User: The target is a JAB domain-containing protein from Metallosphaera, and the binder is a nanobody.

Target sequence: MVHIKEKCGIIWNNRLIEIKNISSGSHDFLMDPEQFYRYIDGIQAIVHSHTELCSPSEEDLENMKVWRIPWIIASKSCIAAYLVTDVGVTQISIDPLFLEELKDFVMHLP

Starting nanobody: QVKLEESGGGLVQAGGSLRLSCAASGRITDDFIMGWFRQTPGKERELVAAIILRSGSTHYADSVKGRFTISRDNAKSTVYLQMNSLKPEDTAVYYCAAFDLRTLYAYWGPGTQVTVSS

Predicted complex (target, then binder):
């Protein structure tokens, strides 16, 4: 399988804002700060895509350890949300306010 | 842990100038975005200016372009907002923000009042 750069975005003010992934490597995930700066006042969740599965990768788990907001992983076949607490990574339910935006994001995945 | 404190606010006549300062205690790295937001009563907080520390890139709300300048002191973890040609519409509480790109956590100062009289 050819490795494809993940698409990513944020949930801000109950809306999904797609943000360019500017990572140079196939395993890196880095949102473009030139697009991101205007939304720093209220990020509700992180969103990124996988090709098939919605379980966190090893790199996702490393990033999640420092991120204290929900992490949403989406593919054509699934959507899953995760949160890191002091006791570890837990799968959580998706806030219904985000569902329409997430379904639209999934429909436009390659 | 980062703590922010704004200073330099106050009362000024229209057409005048003020310089806001935001002093940060704690660790500010090049992996931060720093900026200024403002809020008037009954309205949502709005972005005024931001600086991306890694690149030095600056950004401004359309309403302040050409009048306001964001800058930083690299040695002292201090960010400034130079506000020139002030208008009554600039009256607001101004908040400093620091955003850590590694943790995705935002730090906010308590705010400073700027009042522009006609």

Where does it sit?

Reply: On a largely hydrophobic surface around the target helix bearing P33, E34, F36 and Y37, with I40, D41 and W67 in nearby loops. Numbering is sequential along each chain, not by an antibody scheme. All structures and binding effects here are predictions, not experimental findings.

User: What does I52D+S57A do to binding?

Reply: It greatly weakens predicted binding. In the starting CDR2, I52 rests on target P33 and E34, and S57 hydrogen-bonds to E34. An aspartate might repel that glutamate, and alanine lacks the bonding hydroxyl, but the variant cannot be placed reliably, so its contacts are unknown. The starting design remains the current lead.

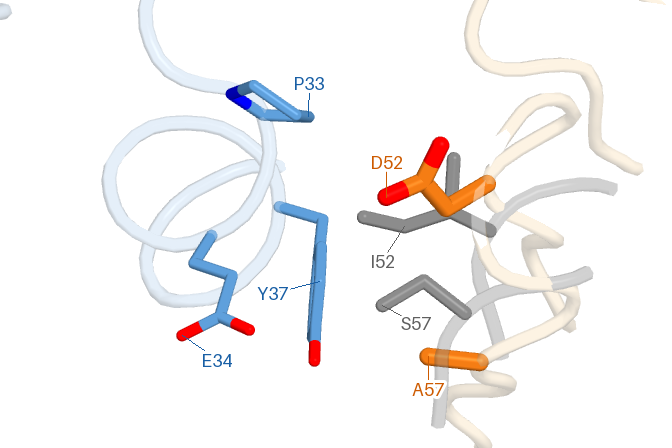
I52D+S57A near target P33, E34 and Y37, with old side chains gray, new ones orange and target residues blue. Dashes in these pictures mark polar contacts in a single prediction; only those that persist from model to model count as bonds in the text.

User: Verdict on L104Y+Y105R?

Reply: Predicted to be beneficial, so it becomes the current lead. In CDR3, L104 touches target F36, I46 and W67, whereas the larger tyrosine reaches F29, M31, I46 and W71. Binder Y105 has no stable partner, but arginine lies against target V66 and W67. Binder R45 and R102 also gain salt bridges to target D41 and D28, respectively. Either mutation could be responsible.

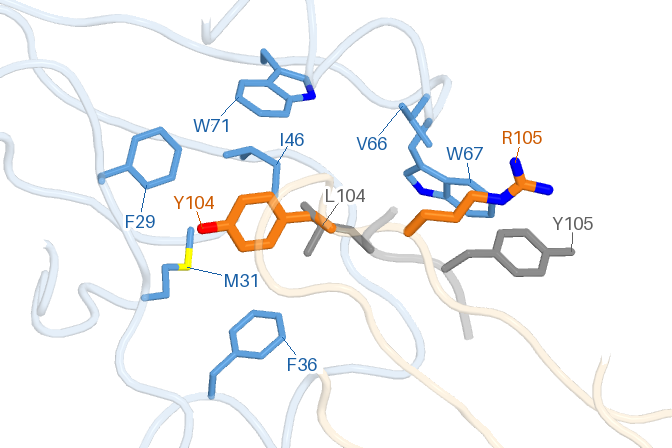
L104Y+Y105R among target F29, M31, F36, I46, V66, W67 and W71.

User: Is the Y104A+R105L variant a better binder than the current lead?

Reply: No, it is predicted to be poorer. Leucine still meets target V66 and W67, but alanine touches only W67, giving up the tyrosine's hydrophobic pocket. The salt bridges to target D41 and D28 also disappear. The emptied pocket is a likely cost.

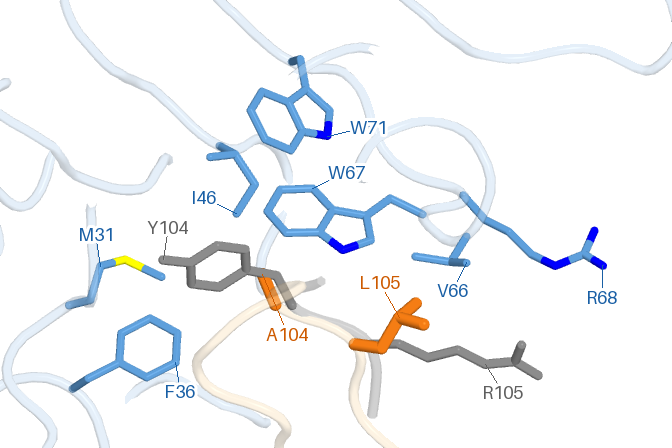
Y104A+R105L with target M31, F36, I46, V66, W67 and W71.

User: What does R102I+T103S do to binding?

Reply: It weakens modelled binding. Binder R102 pairs with target D28 and touches L30; isoleucine instead meets H27 and makes a backbone hydrogen bond to N63. Binder T103 leans on target V66, while serine only grazes N63 and W71. Losing the charge pair and threonine's methyl group may outweigh the new contacts.

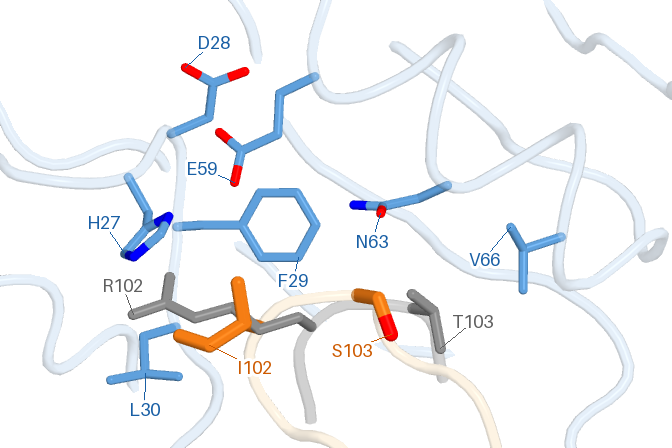
R102I+T103S beside target H27, D28, L30, N63 and V66.

User: Verdict on F99K+R102E?

Reply: Detrimental, by prediction. In CDR3, F99 covers target F36, I40 and I43; lysine loses I43 and brings a charge to a nonpolar patch. Binder E102 finds no lasting contact, plausibly because target D28, the arginine's partner, repels it.

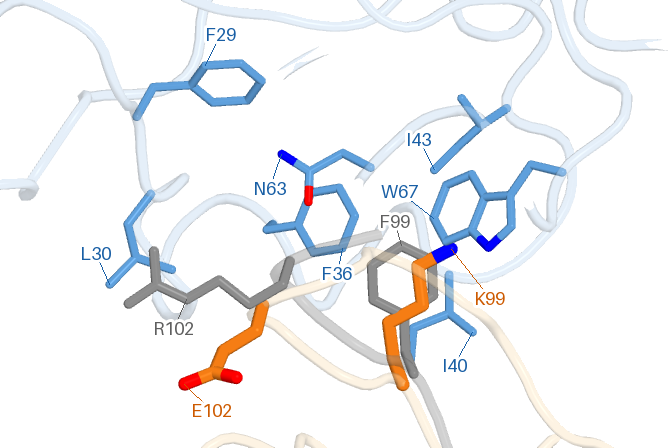
F99K+R102E with target L30, F36, I40 and I43.

User: Does A50I+R102H make a better binder than the current lead?

Reply: Yes, it is predicted to bind better, and both mutations carry forward. In CDR2, isoleucine meets target Y37 as alanine does, perhaps covering the ring more fully. Histidine gives up the salt bridge to target D28 and only brushes L30, N63 and W71. Meanwhile binder Y104 gains contact with target F36 and a hydrogen bond to the M31 backbone. Neither mutation can be credited alone.

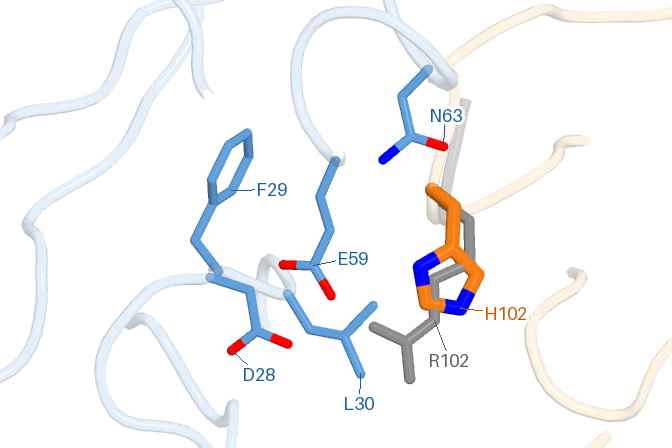
R102H near target D28, F29, L30, E59 and N63.

User: What does H59R+T103N do to binding?

Reply: It weakens computed binding. In CDR2, H59 hydrogen-bonds to target E34 and Y37; arginine forms a salt bridge with E34 and stays against Y37 without bonding to it. Asparagine keeps threonine's contacts with target N63, V66 and W67, while binder Y104 loses target W71. These small shifts do not clearly explain the drop.

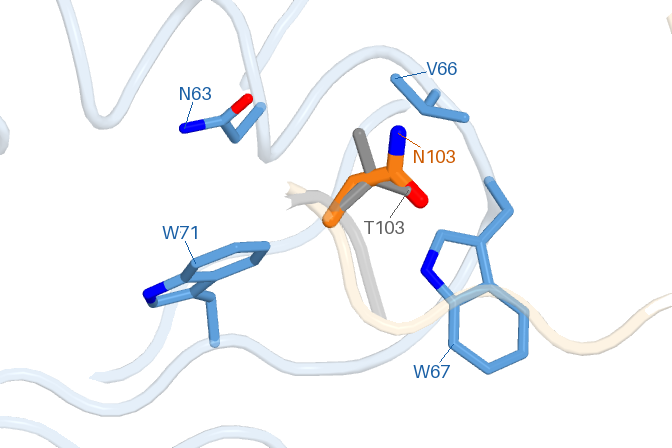
T103N with target N63, V66, W67 and W71.

User: Verdict on D31N+A106K?

Reply: Strongly detrimental in the predictions. In CDR1, D31 skims target L30, and asparagine has no regular partner. In CDR3, A106 hardly reaches the target, whereas lysine presses on its I40. Binder F37 loses that same I40, and binder Y104 loses its bond to target M31, so the long, charged side chain may be disturbing its neighbours.

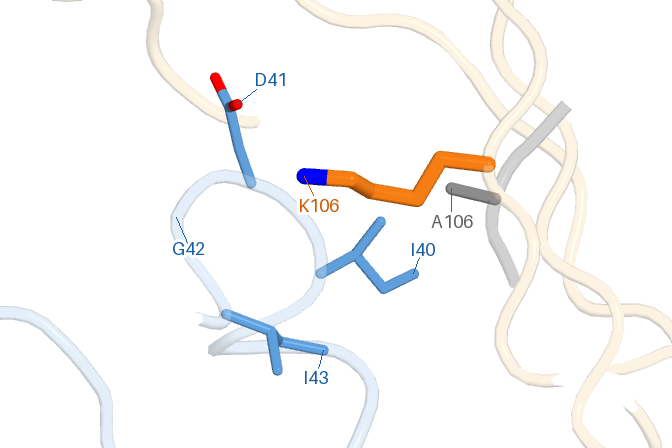
A106K beside target I40, D41, G42 and I43.

User: Is the H59F+F99V variant better than the current lead?

Reply: Yes, it is the better predicted binder and becomes the current lead. Binder F59 packs against target E34 and Y37 without histidine's hydrogen bonds, and binder S57 loses its bond to E34 too. Valine keeps target F36 and I40 but not I43, while binder I33 gains F36. A better nonpolar fit may outweigh the lost bonds.

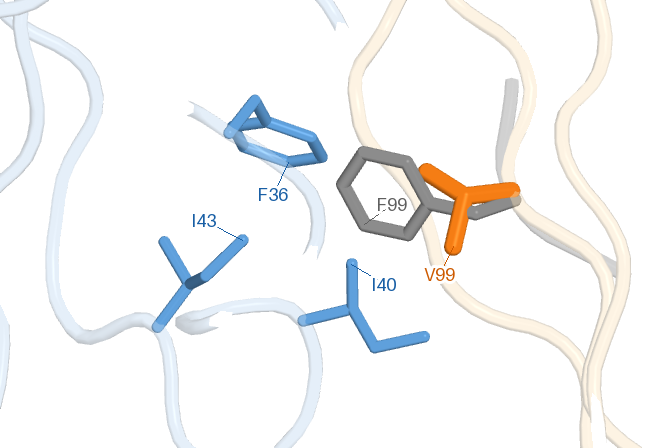
F99V against target F36, I40 and I43.

User: What does R105P+Y107R do to binding?

Reply: It sharply weakens predicted binding. Binder R105 lies along target V66 and W67 and hydrogen-bonds to the V66 backbone. Proline touches W67 and I69, but cannot donate that bond and may distort CDR3. At binder position 107, tyrosine's glancing contact with target V66 gives way to arginine resting on W67.

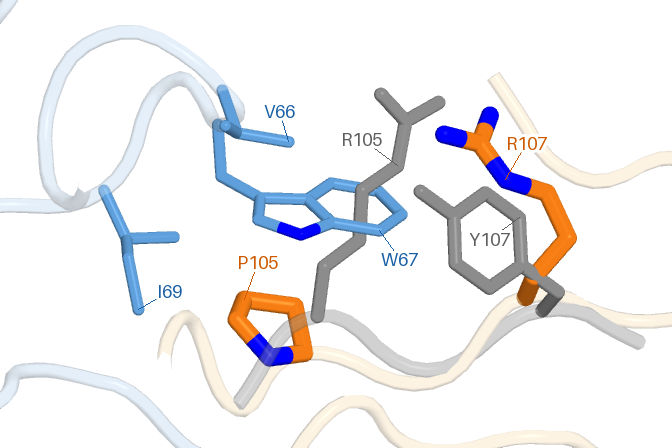
R105P+Y107R near target V66, W67 and I69.

User: Verdict on F59Y+L101Y?

Reply: Modelled as highly detrimental. Binder Y59 keeps phenylalanine's contacts and adds a hydrogen bond to target E34. In CDR3, L101 sits on target P33 and F36, but tyrosine trades F36 for L30, and binder T103 loses its backbone bond to target W67. The ring may be too bulky for leucine's place.

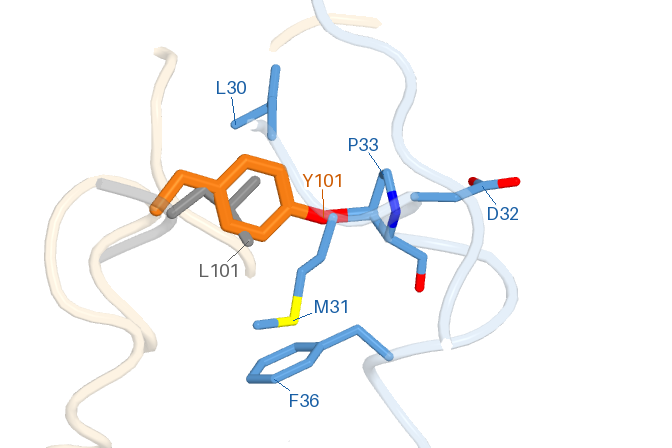
L101Y with target L30, M31, D32, P33 and F36.

User: Does I52L+F59H bind better than the current lead?

Reply: No, they are predicted to be on par, so the current lead stays. Leucine covers target P33 and E34 as isoleucine does. Histidine restores hydrogen bonds to target E34 and Y37, and binder S57 regains its bond to E34. Such bonds may add little because they replace bonds to water.

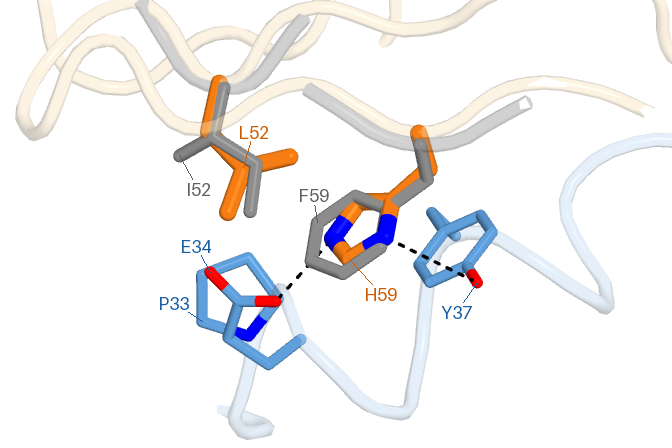
I52L+F59H beside target P33, E34 and Y37.

User: What does I33Y+F59W do to binding?

Reply: It is expected to weaken binding greatly. In CDR1, I33 fits against target P33, F36 and Y37, and tyrosine loses Y37. Tryptophan touches and hydrogen-bonds to target Y37 but leaves E34, as does binder I52. Enlarging both side chains may crowd the helix.

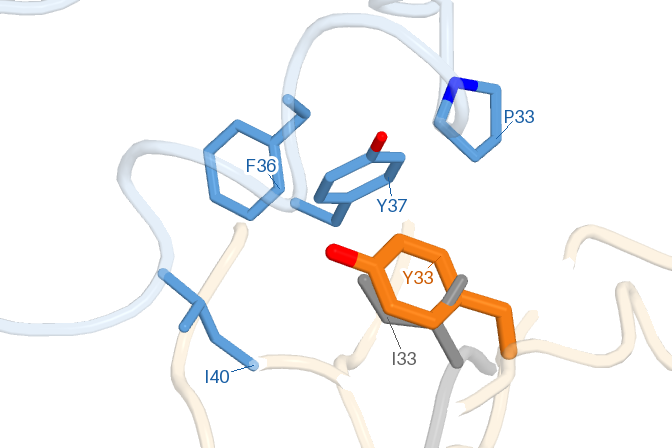
I33Y with target P33, F36, Y37 and I40.

User: Verdict on T103E+R105H?

Reply: Very detrimental, as computed. Binder T103 rests on target N63 and V66 with a backbone bond to W67, while glutamate scarcely reaches N63 and W67. Histidine still touches target V66, but loses arginine's bond to its backbone and the W67 contact. Together they probably loosen CDR3's hold on this edge.

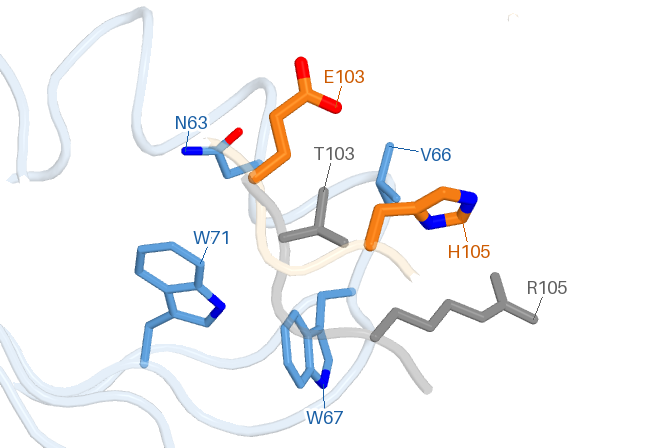
T103E+R105H near target N63, V66, W67 and W71.

User: Is the F59Y+Y104I variant a better binder than the current lead?

Reply: No, it is predicted to be far poorer. Binder Y59 again adds a bond to target E34. Isoleucine keeps target M31, F36 and I46 and gains W67, but loses F29 and the bond to the M31 backbone. That suggests tyrosine's reach and hydroxyl matter there, although both variants containing F59Y fare badly, so it may share the blame.

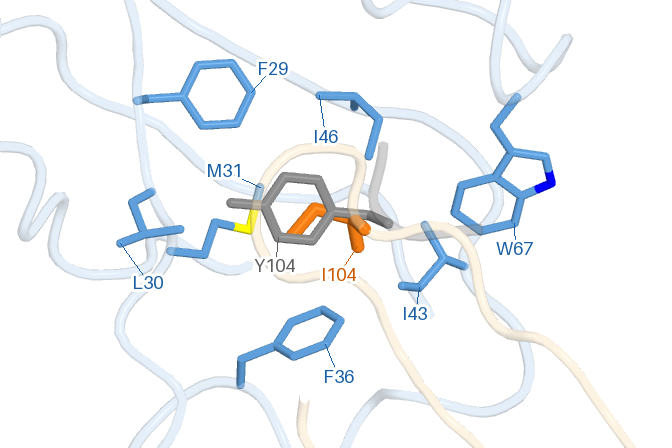
Y104I among target F29, M31, F36, I46 and W67.

User: What does V99F+A106I do to binding?

Reply: Nothing notable; predicted binding holds steady, and the current lead stays. Phenylalanine regains target I43, and isoleucine settles on target I40, which alanine only skims. Binder T103, however, loses target N63 and its backbone bond to W67, so gains and losses may cancel.

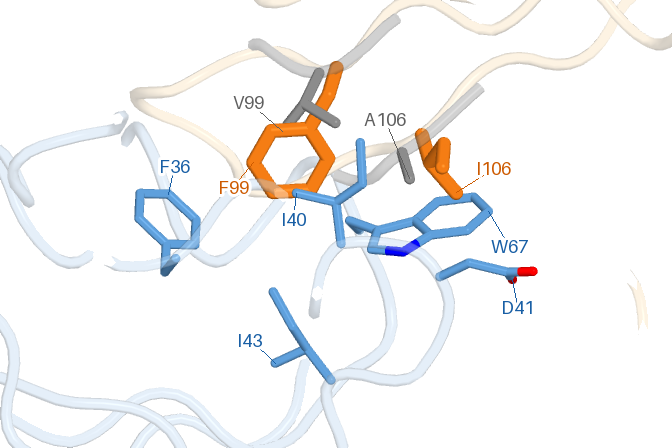
V99F+A106I with target F36, I40, D41, I43 and W67.

User: Which design is best overall?

Reply: The one carrying A50I+H59F+F99V+R102H+L104Y+Y105R. It is predicted to bind far better than the start, with a confidently modelled interface.

Final sequence: QVKLEESGGGLVQAGGSLRLSCAASGRITDDFIMGWFRQTPGKERELVAIIILRSGSTFYADSVKGRFTISRDNAKSTVYLQMNSLKPEDTAVYYCAAVDLHTYRAYWGPGTQVTVSS

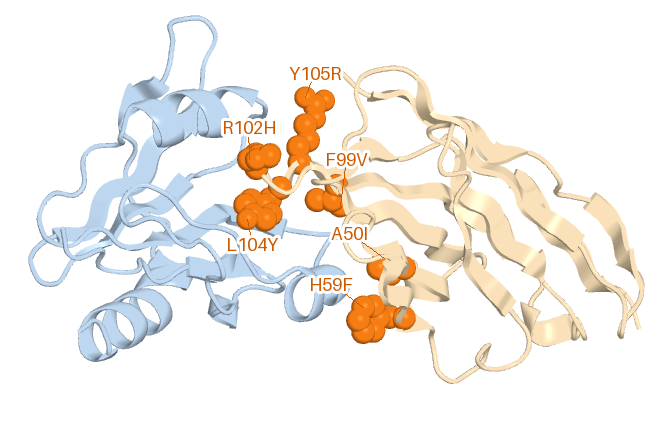
The whole final complex, with the target pale blue, the binder pale orange and side chains that differ from the start as orange spheres.

User: What does this target want from a binder?

Reply: The predictions favor well-fitted nonpolar side chains along the target surface from P33 to I40, supplied by binder I33, I50, I52, F59, V99 and L101. In CDR3 they favor tyrosine at 104, filling the target's F29, M31, F36 and I46 pocket, with threonine at 103 and arginine at 105 holding target V66 and W67. Framework R45 and W108 meet target D41.

Binder L52 with H59, or F99 with I106, appears tolerated, and a salt bridge to target D28 is dispensable. The predictions disfavor variants with charges at binder positions 52, 99, 103 or 106, tyrosine at 33, 59 or 101, tryptophan at 59, smaller residues at 104, or replacements for R105. Because the mutations come in pairs, each single-position preference remains an inference.